The binder covers one face of a helix on the target, a mostly charged and polar strip of lysine, glutamate, arginine and glutamine. A tryptophan and a few greasy side chains break it up, and a nearby loop adds a leucine. The target is the small subunit of bacterial exodeoxyribonuclease VII, an enzyme that degrades single-stranded DNA. The binder is a nanobody, which meets its target mainly through three loops: CDR1, CDR2 and CDR3. The structures and the binding outcomes described here are all computed predictions, not laboratory measurements.

Target sequence: MPAKKLTFEKAVSRLEEIAEKLESGELPLEESLKIFKEGIELSRWCSQVLNQTESDIKKLVKLEGKKFKLEALDLEAEDEA

Starting nanobody, the first template: QVQLVESGGGLVQAGGSLRLSCAVSGRTISVFAAGWFRQAPGKEREFVATIGWISGATLYADSVKGRFTISRDTAKNMVFLQMNSLKIEDTALYYCAVDVNFFGPFGTKESSYQYWGQGTQVTVSS

In silico complex, binder last:
């Protein structure tokens, strides 16, 4: 069964649509509350995705730092070997 | 007062599939998100998947991405976990949980969920 996978771009686009609909004031109260709740869910989903991306970037930067430190150490050892 | 009852667990061969169900009942307050967690023997309970109740937005643990699919039926107050390409390491007690905190984080941590089921056992054999 194909799953509809939400992307960050699609979530932001939906958030913009929700904001426009709420700003227009044209929706009945119950429908407005429903899309407001949807907006909160999507906003927090986006935040979780960004937090995971930040964590992944920090891991990558840390690994590159270790790689650079190891390369510098190798150069020092070679100088006097 | 919210009650969660999991079902659908059992014994399945590696590479097989299983579908878990969770019925949410009682005096249901507004559910914000629903999730699945699992606990293997001797290990801490770990996050598997979560779904936003209205939006349908999902997050998965890296270990299950592409193999597991979480879904829900808001009309029937049901949560499902379709588990495909099962591995021996998927053997665990699987818990359904719901988050009712409207302004809480969209959580992958146990602390984000206030109501828990009793769990259903999934055993994957080779």

Residues are numbered in order along each chain, not by an antibody scheme. The covered helix face runs from Lys37 to Asn51 of the target, and the loop leucine is Leu6. The starting nanobody has no dependable modelled pose, so its contacts cannot be stated.

### Design 1: Ile54 to Lys

Q: Ile54 sits in the binder's CDR2, and its contacts in the template are unknown. What happens when this greasy side chain becomes a long, positively charged one?

A: The edit is expected to reduce affinity, so the template stays as it is. Lys54 has no reliable pose either, and the reason remains open.

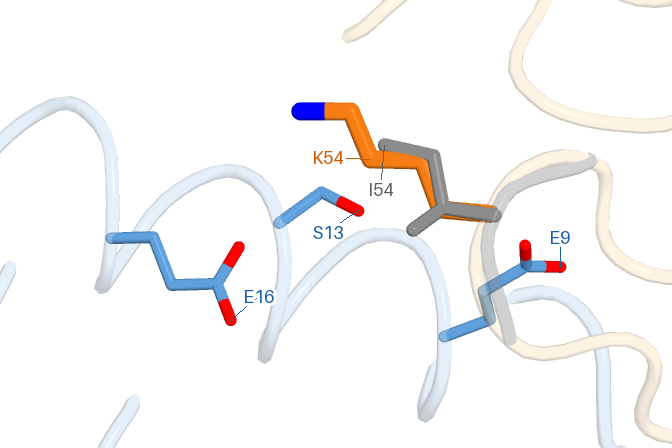
Ile54 to Lys, with the old side chain gray, the new one orange and target residues Glu9, Ser13 and Glu16 blue; the old binder is laid onto the new pose. Only one of the repeated predictions is pictured each time, with dashes for its possible hydrogen bonds; only those that persist from model to model count as bonds in the text.

### Design 2: four edits in CDR2 and CDR3

Q: Ser55 to Ile and Leu59 to Gly fall in CDR2; Phe103 to Leu and Phe106 to Tyr fall in CDR3. None of the old residues has a trustworthy contact. Do the four together matter?

A: They are computed to be neutral, and the template is kept. No dependable contacts appear, and gains and losses could be cancelling within the group.

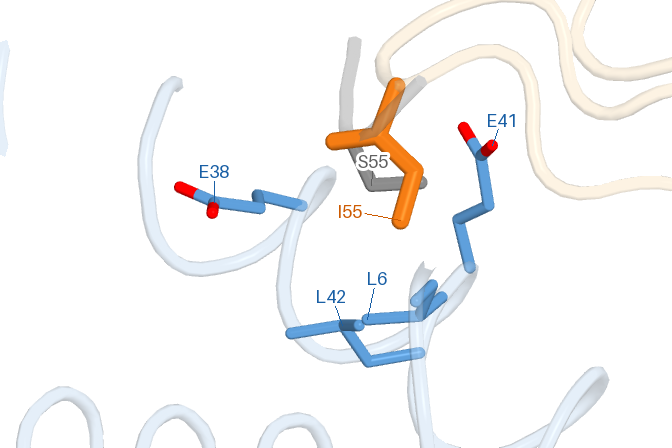
Ser55 to Ile, near target residues Leu6, Glu38, Glu41 and Leu42.

### Design 3: Gly104 to Ala

Q: Gly104 lies in CDR3, again without a settled contact. What does one extra methyl group do?

A: It comes out level in the prediction, and the template does not change. Ala104 makes only slight contact with the target's Arg44, which fits so small an edit.

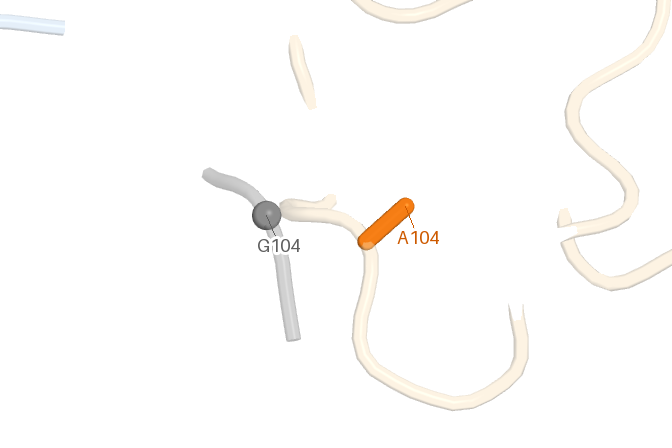
Gly104 to Ala, with no target residue close enough to be drawn.

### Design 4: four edits across three loops

Q: Ser30 to Lys (CDR1), Ser55 to Thr and Leu59 to Arg (CDR2), and Gly104 to Thr (CDR3) arrive together, adding two positive charges. The old residues' contacts are unresolved. Help or harm?

A: The group is inferior by the score and is dropped. With no reliable pose, the predicted harm cannot be pinned on any one edit.

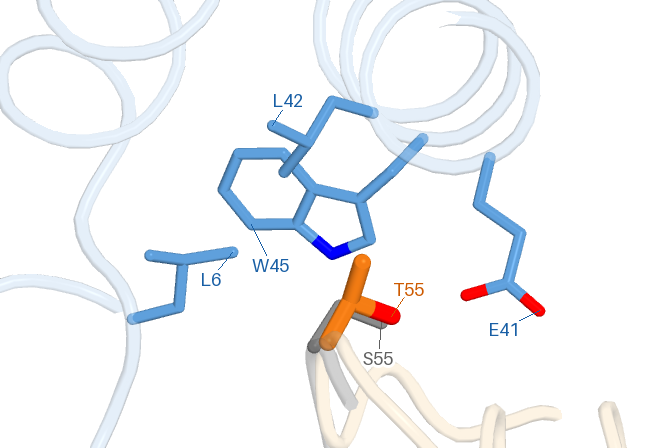
Ser55 to Thr, near target residues Leu6, Glu41, Leu42 and Trp45, with the old binder laid onto the new pose.

### Design 5: Ala33 to Leu

Q: Ala33 is in CDR1, with no contact that can be trusted. Does a larger greasy side chain suit this position?

A: The edit is expected to enhance affinity, and Leu33 joins the template. Yet Leu33 has no steady contact with the target, so the contacts don't explain the gain. Any benefit is probably indirect, perhaps through the binder's own packing.

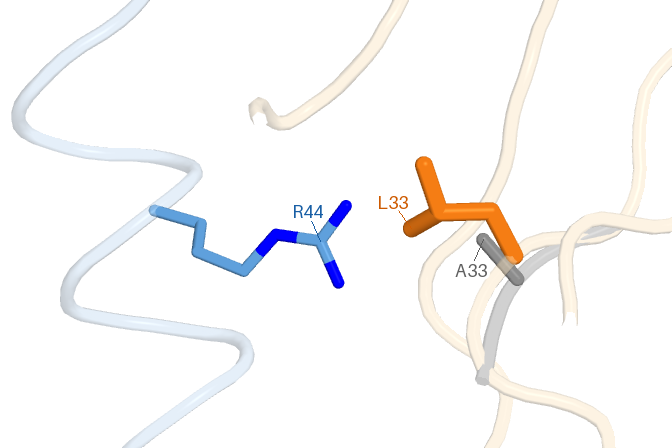
Ala33 to Leu, with target residue Arg44.

### Design 6: Ser55 to Asp

Q: The template now has a modelled pose. In it, Ser55 of CDR2 rests against the target's Glu41 and Leu42, and both its backbone and its side chain hydrogen-bond to Glu41. What if it becomes aspartate?

A: Asp55 comes out far behind in the prediction, and the template keeps serine. The dependable pose is lost. A likely reason is repulsion, since aspartate puts a negative charge beside Glu41.

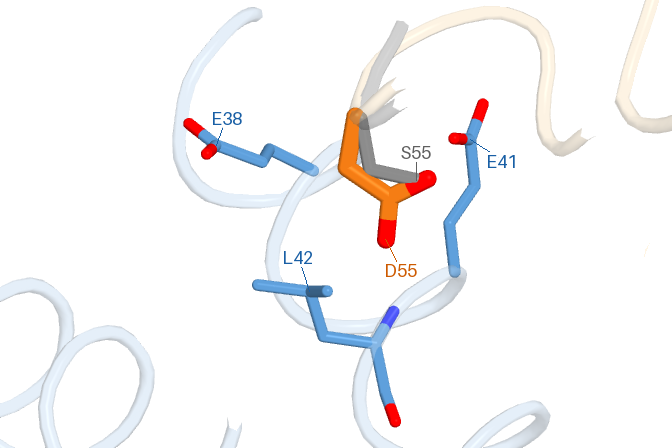
Ser55 to Asp, near target residues Glu38, Glu41 and Leu42, with the variant laid onto the earlier pose.

### Design 7: Leu33 to Ala with three CDR2 edits

Q: Leu33 returns to Ala, alongside Trp53 to Tyr, Ser55 to Gly and Ala57 to Pro. Leu33 has no steady target contact. Trp53 hydrogen-bonds to Glu41 through its backbone, Ser55 holds Glu41 as before, and Ala57 sits against the target's Trp45. Can the interface absorb all four?

A: The set is computed to be strongly unfavorable, and none of it is kept. No reliable pose remains. Several contacts are disturbed at once, so the blame cannot be divided.

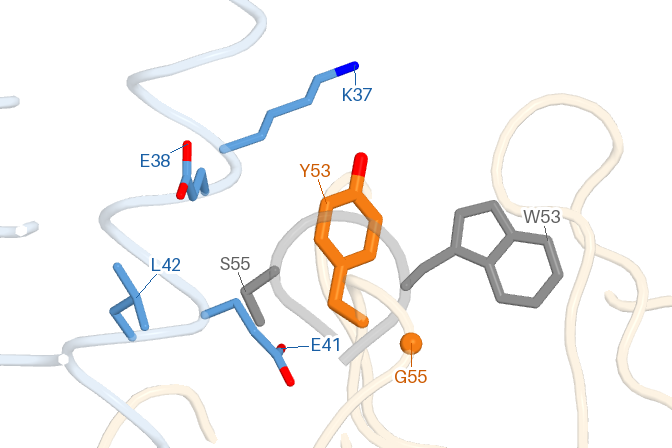
Trp53 to Tyr and Ser55 to Gly, near target residues Lys37, Glu38, Glu41 and Leu42.

### Design 8: Gly104 to Tyr

Q: Gly104 in CDR3 hydrogen-bonds to Arg44 through its backbone. Is there a use for a big aromatic side chain here?

A: The edit is expected to hurt badly, and glycine stays. The trusted pose disappears. Tyrosine is probably too bulky for a spot where the backbone lies close to the target.

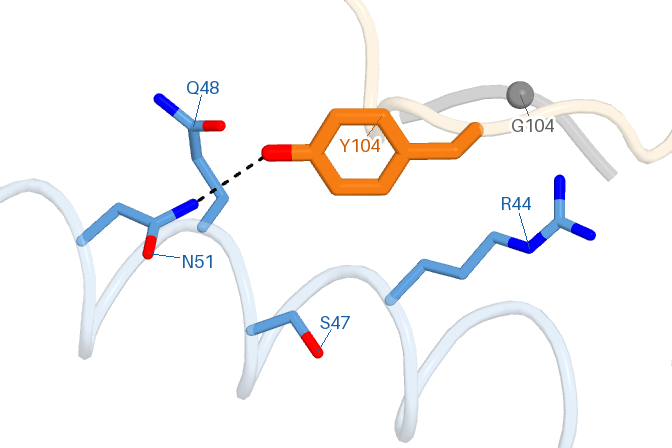
Gly104 to Tyr, near target residues Arg44, Ser47, Gln48 and Asn51.

### Design 9: Ile54 to His

Q: Ile54 in CDR2 lies against the target's Lys37, Glu38 and Glu41, and its backbone hydrogen-bonds to Glu41. Is histidine a better neighbor for these charged residues?

A: Histidine is superior by the score and enters the template. His54 keeps every contact Ile54 had. Elsewhere, Phe32 gains Lys37 but loses Arg44, Phe106 gains Glu41 and Gln48, and Phe102 loses Lys37. Histidine's polar ring may simply sit more easily among charged side chains.

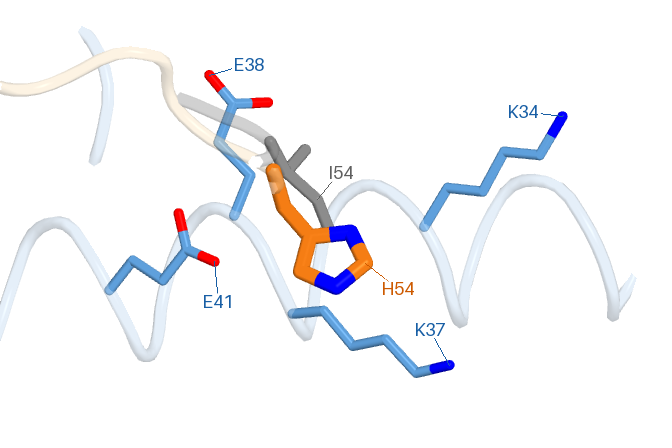
Ile54 to His, near target residues Lys34, Lys37, Glu38 and Glu41.

### Design 10: Thr58 to Ala

Q: Thr58 in CDR2 hydrogen-bonds to Trp45 through its backbone. Does its side chain count?

A: The edit is predicted to make no real difference, and threonine remains. Ala58 keeps the backbone bond, as expected when the side chain is not involved, although Phe32 loses its packing on Ile40.

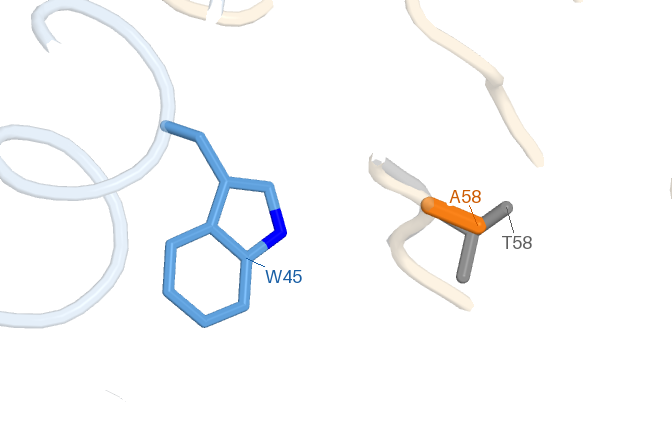
Thr58 to Ala, beside target residue Trp45.

### Design 11: Phe32 to Arg

Q: Phe32 in CDR1 lies across Lys37, Ile40 and Glu41 of the target. Could arginine, with a glutamate in reach, do the job?

A: Arginine is expected to reduce affinity sharply, and the template keeps phenylalanine. The pose shifts, leaving Arg32 in only light contact with Glu41 and Arg44. Ser30's hydrogen bond to Lys37, Asp99's salt bridge with Arg44 and Asn101's backbone bond to Arg44 all go. Losing the aromatic surface while adding positive charge near Lys37 and Arg44 probably costs more than Glu41 repays.

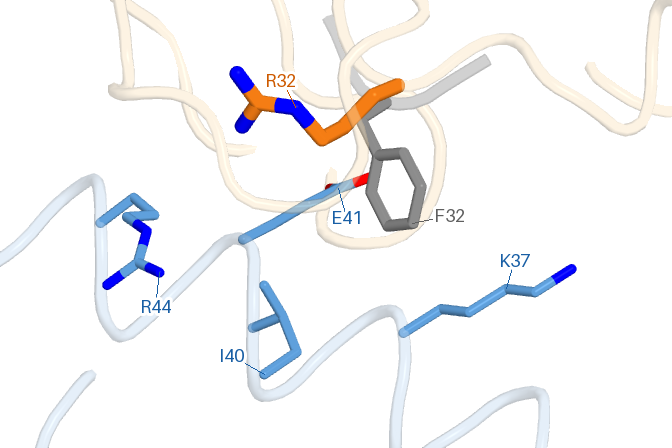
Phe32 to Arg, near target residues Lys37, Ile40, Glu41 and Arg44.

### Design 12: four edits in CDR2 and CDR3

Q: Ala57 to Ser meets Asn101 to Val, Phe103 to Trp and Pro105 to Ile. Ala57 packs against Trp45, Asn101 and Pro105 each offer Arg44 a backbone hydrogen bond, and Phe103 lightly touches Ile40 and Arg44. What does the group do?

A: It falls far behind in the prediction and is not carried forward. The dependable pose is gone, and nothing shows which edit matters most.

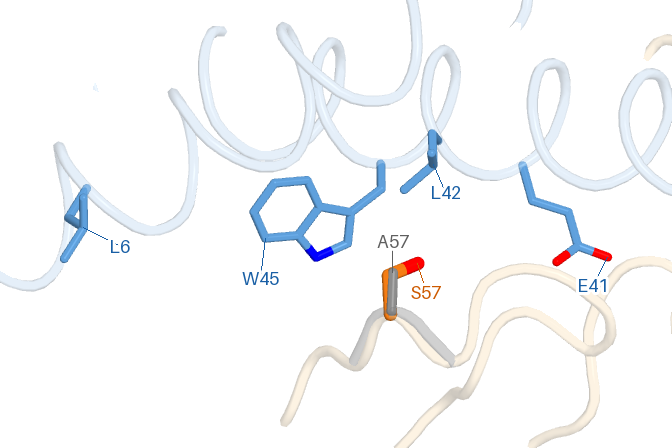
Ala57 to Ser, near target residues Leu6, Glu41, Leu42 and Trp45.

### Design 13: Phe32 to Trp with three CDR3 edits

Q: Phe32 to Trp comes with Asp99 to Glu, Phe102 to Pro and Phe103 to Gly. Phe32 covers Lys37, Ile40 and Glu41; Asp99 forms a salt bridge with Arg44; Phe102 and Phe103 make only light contact, both with Ile40 and Arg44, and Phe102 also with Phe36. Is this a good trade?

A: Together the edits are computed to be favorable, and all four join the template. Trp32 covers the same three residues, Glu99 keeps the salt bridge, and Gly103 gains a backbone hydrogen bond to Arg44, while Pro102 still grazes it. Ser55 now also reaches Glu38. Ser30's bond to Lys37, His54's packing on Glu38 and Asn101's bond to Arg44 are lost. The key chemistry is preserved, but no single edit can claim the gain.

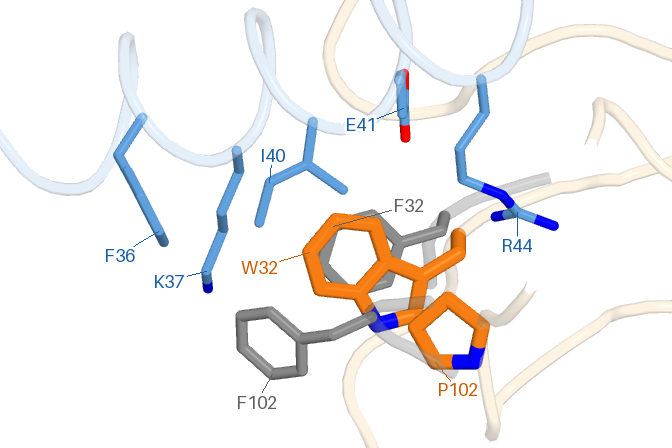
Phe32 to Trp and Phe102 to Pro, near target residues Phe36, Lys37, Ile40, Glu41 and Arg44.

### Design 14: Thr58 to Ala, on the new template

Q: Thr58 still bonds to Trp45 through its backbone. Does the changed surrounding interface make its side chain matter?

A: The prediction again shows no meaningful change, and threonine stays. Ala58 makes the same backbone bond, which supports the idea that the side chain counts for little.

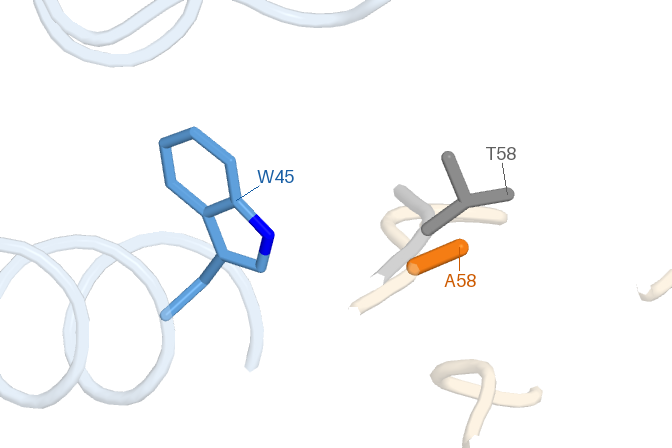
Thr58 to Ala in the newer template, beside target residue Trp45.

### Design 15: Gly52 to Arg

Q: Gly52 in CDR2 just reaches Glu41. Would a positive charge here pair with that glutamate?

A: Arg52 is far inferior by the score, and glycine is retained. No trustworthy pose survives. The large side chain probably doesn't fit, whatever its charge might offer.

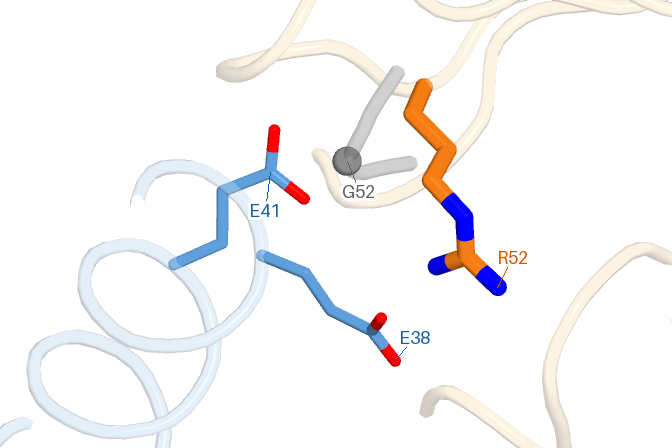
Gly52 to Arg, near target residues Glu38 and Glu41.

### Design 16: Ser55 to Gly

Q: Ser55 packs against Glu38, Glu41 and Leu42, and bonds to Glu41 through both backbone and side chain. How much survives without the side chain?

A: The edit is expected to hurt, and serine stays. Gly55 keeps only the backbone bond to Glu41, and Gly103 loses its bond to Arg44. The missing hydroxyl and its packing are the likely cost.

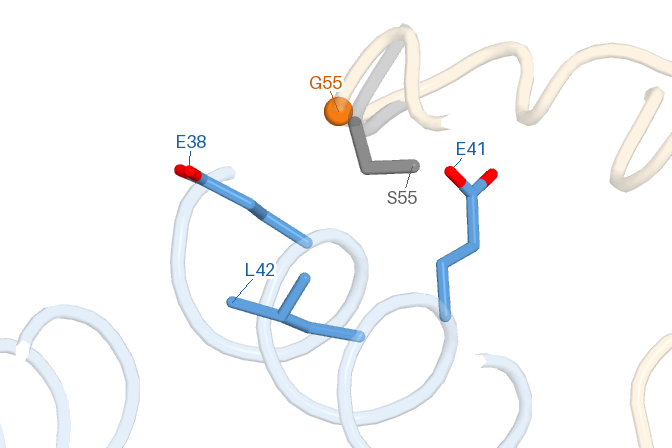
Ser55 to Gly, near target residues Glu38, Glu41 and Leu42.

### Design 17: His54 to Ile

Q: His54 packs on Lys37 and Glu41, with a backbone bond to Glu41. Does isoleucine do better now that its surroundings have changed?

A: Isoleucine comes out behind in the prediction, and histidine remains. Ile54 keeps the backbone bond and packs on Lys34, Lys37 and Glu38, while Ile29 and Val31 gain backbone bonds to Lys37. Against that, Trp32 and Ser55 each lose a glutamate contact, Glu41 and Glu38 respectively. A greasy side chain again seems less suited to this charged patch.

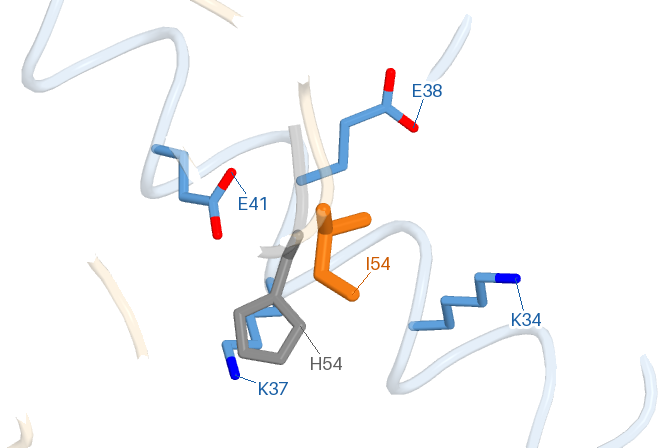
His54 to Ile, near target residues Lys34, Lys37, Glu38 and Glu41.

### The best design

The template from design 13 is the overall best. It carries Phe32 to Trp, Ala33 to Leu, Ile54 to His, Asp99 to Glu, Phe102 to Pro and Phe103 to Gly. Its predicted gain over the start is large, though confidence in the modelled interface is only moderate.

Final sequence: QVQLVESGGGLVQAGGSLRLSCAVSGRTISVWLAGWFRQAPGKEREFVATIGWHSGATLYADSVKGRFTISRDTAKNMVFLQMNSLKIEDTALYYCAVEVNPGGPFGTKESSYQYWGQGTQVTVSS

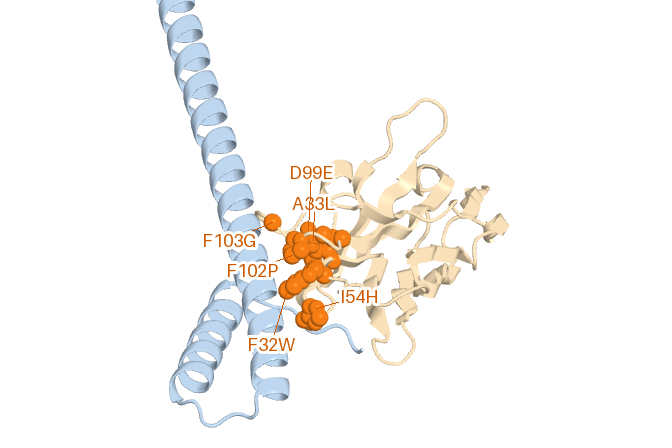
The whole final complex, target pale blue and binder pale orange, with side chains that differ from the start as orange spheres.

### What this target wants from a binder

The predictions favor a CDR2 that holds Glu41 and Trp45 while CDR3 holds Arg44. At 55, serine is preferred: glycine loses contacts, aspartate brings the wrong charge, and isoleucine and threonine were seen only in groups. At 54, histidine beats isoleucine in both direct comparisons, and lysine did poorly in the starting design. Position 58 works through its backbone, so threonine or alanine will do.

Position 32 wants a broad aromatic side chain over Lys37, Ile40 and Glu41, not a positive charge; whether tryptophan beats phenylalanine is unsettled. Leucine at 33 is predicted to help without steady target contact. An acid at 99 pairs with Arg44, and either aspartate or glutamate can do so. Phe106 covers Glu41, Arg44, Trp45 and Gln48, though it was never tested alone.

Avoid bulk at 52 and 104, where glycine serves well; alanine at 104 was neutral in the starting design. Avoid, too, a negative charge at 55, beside Glu41.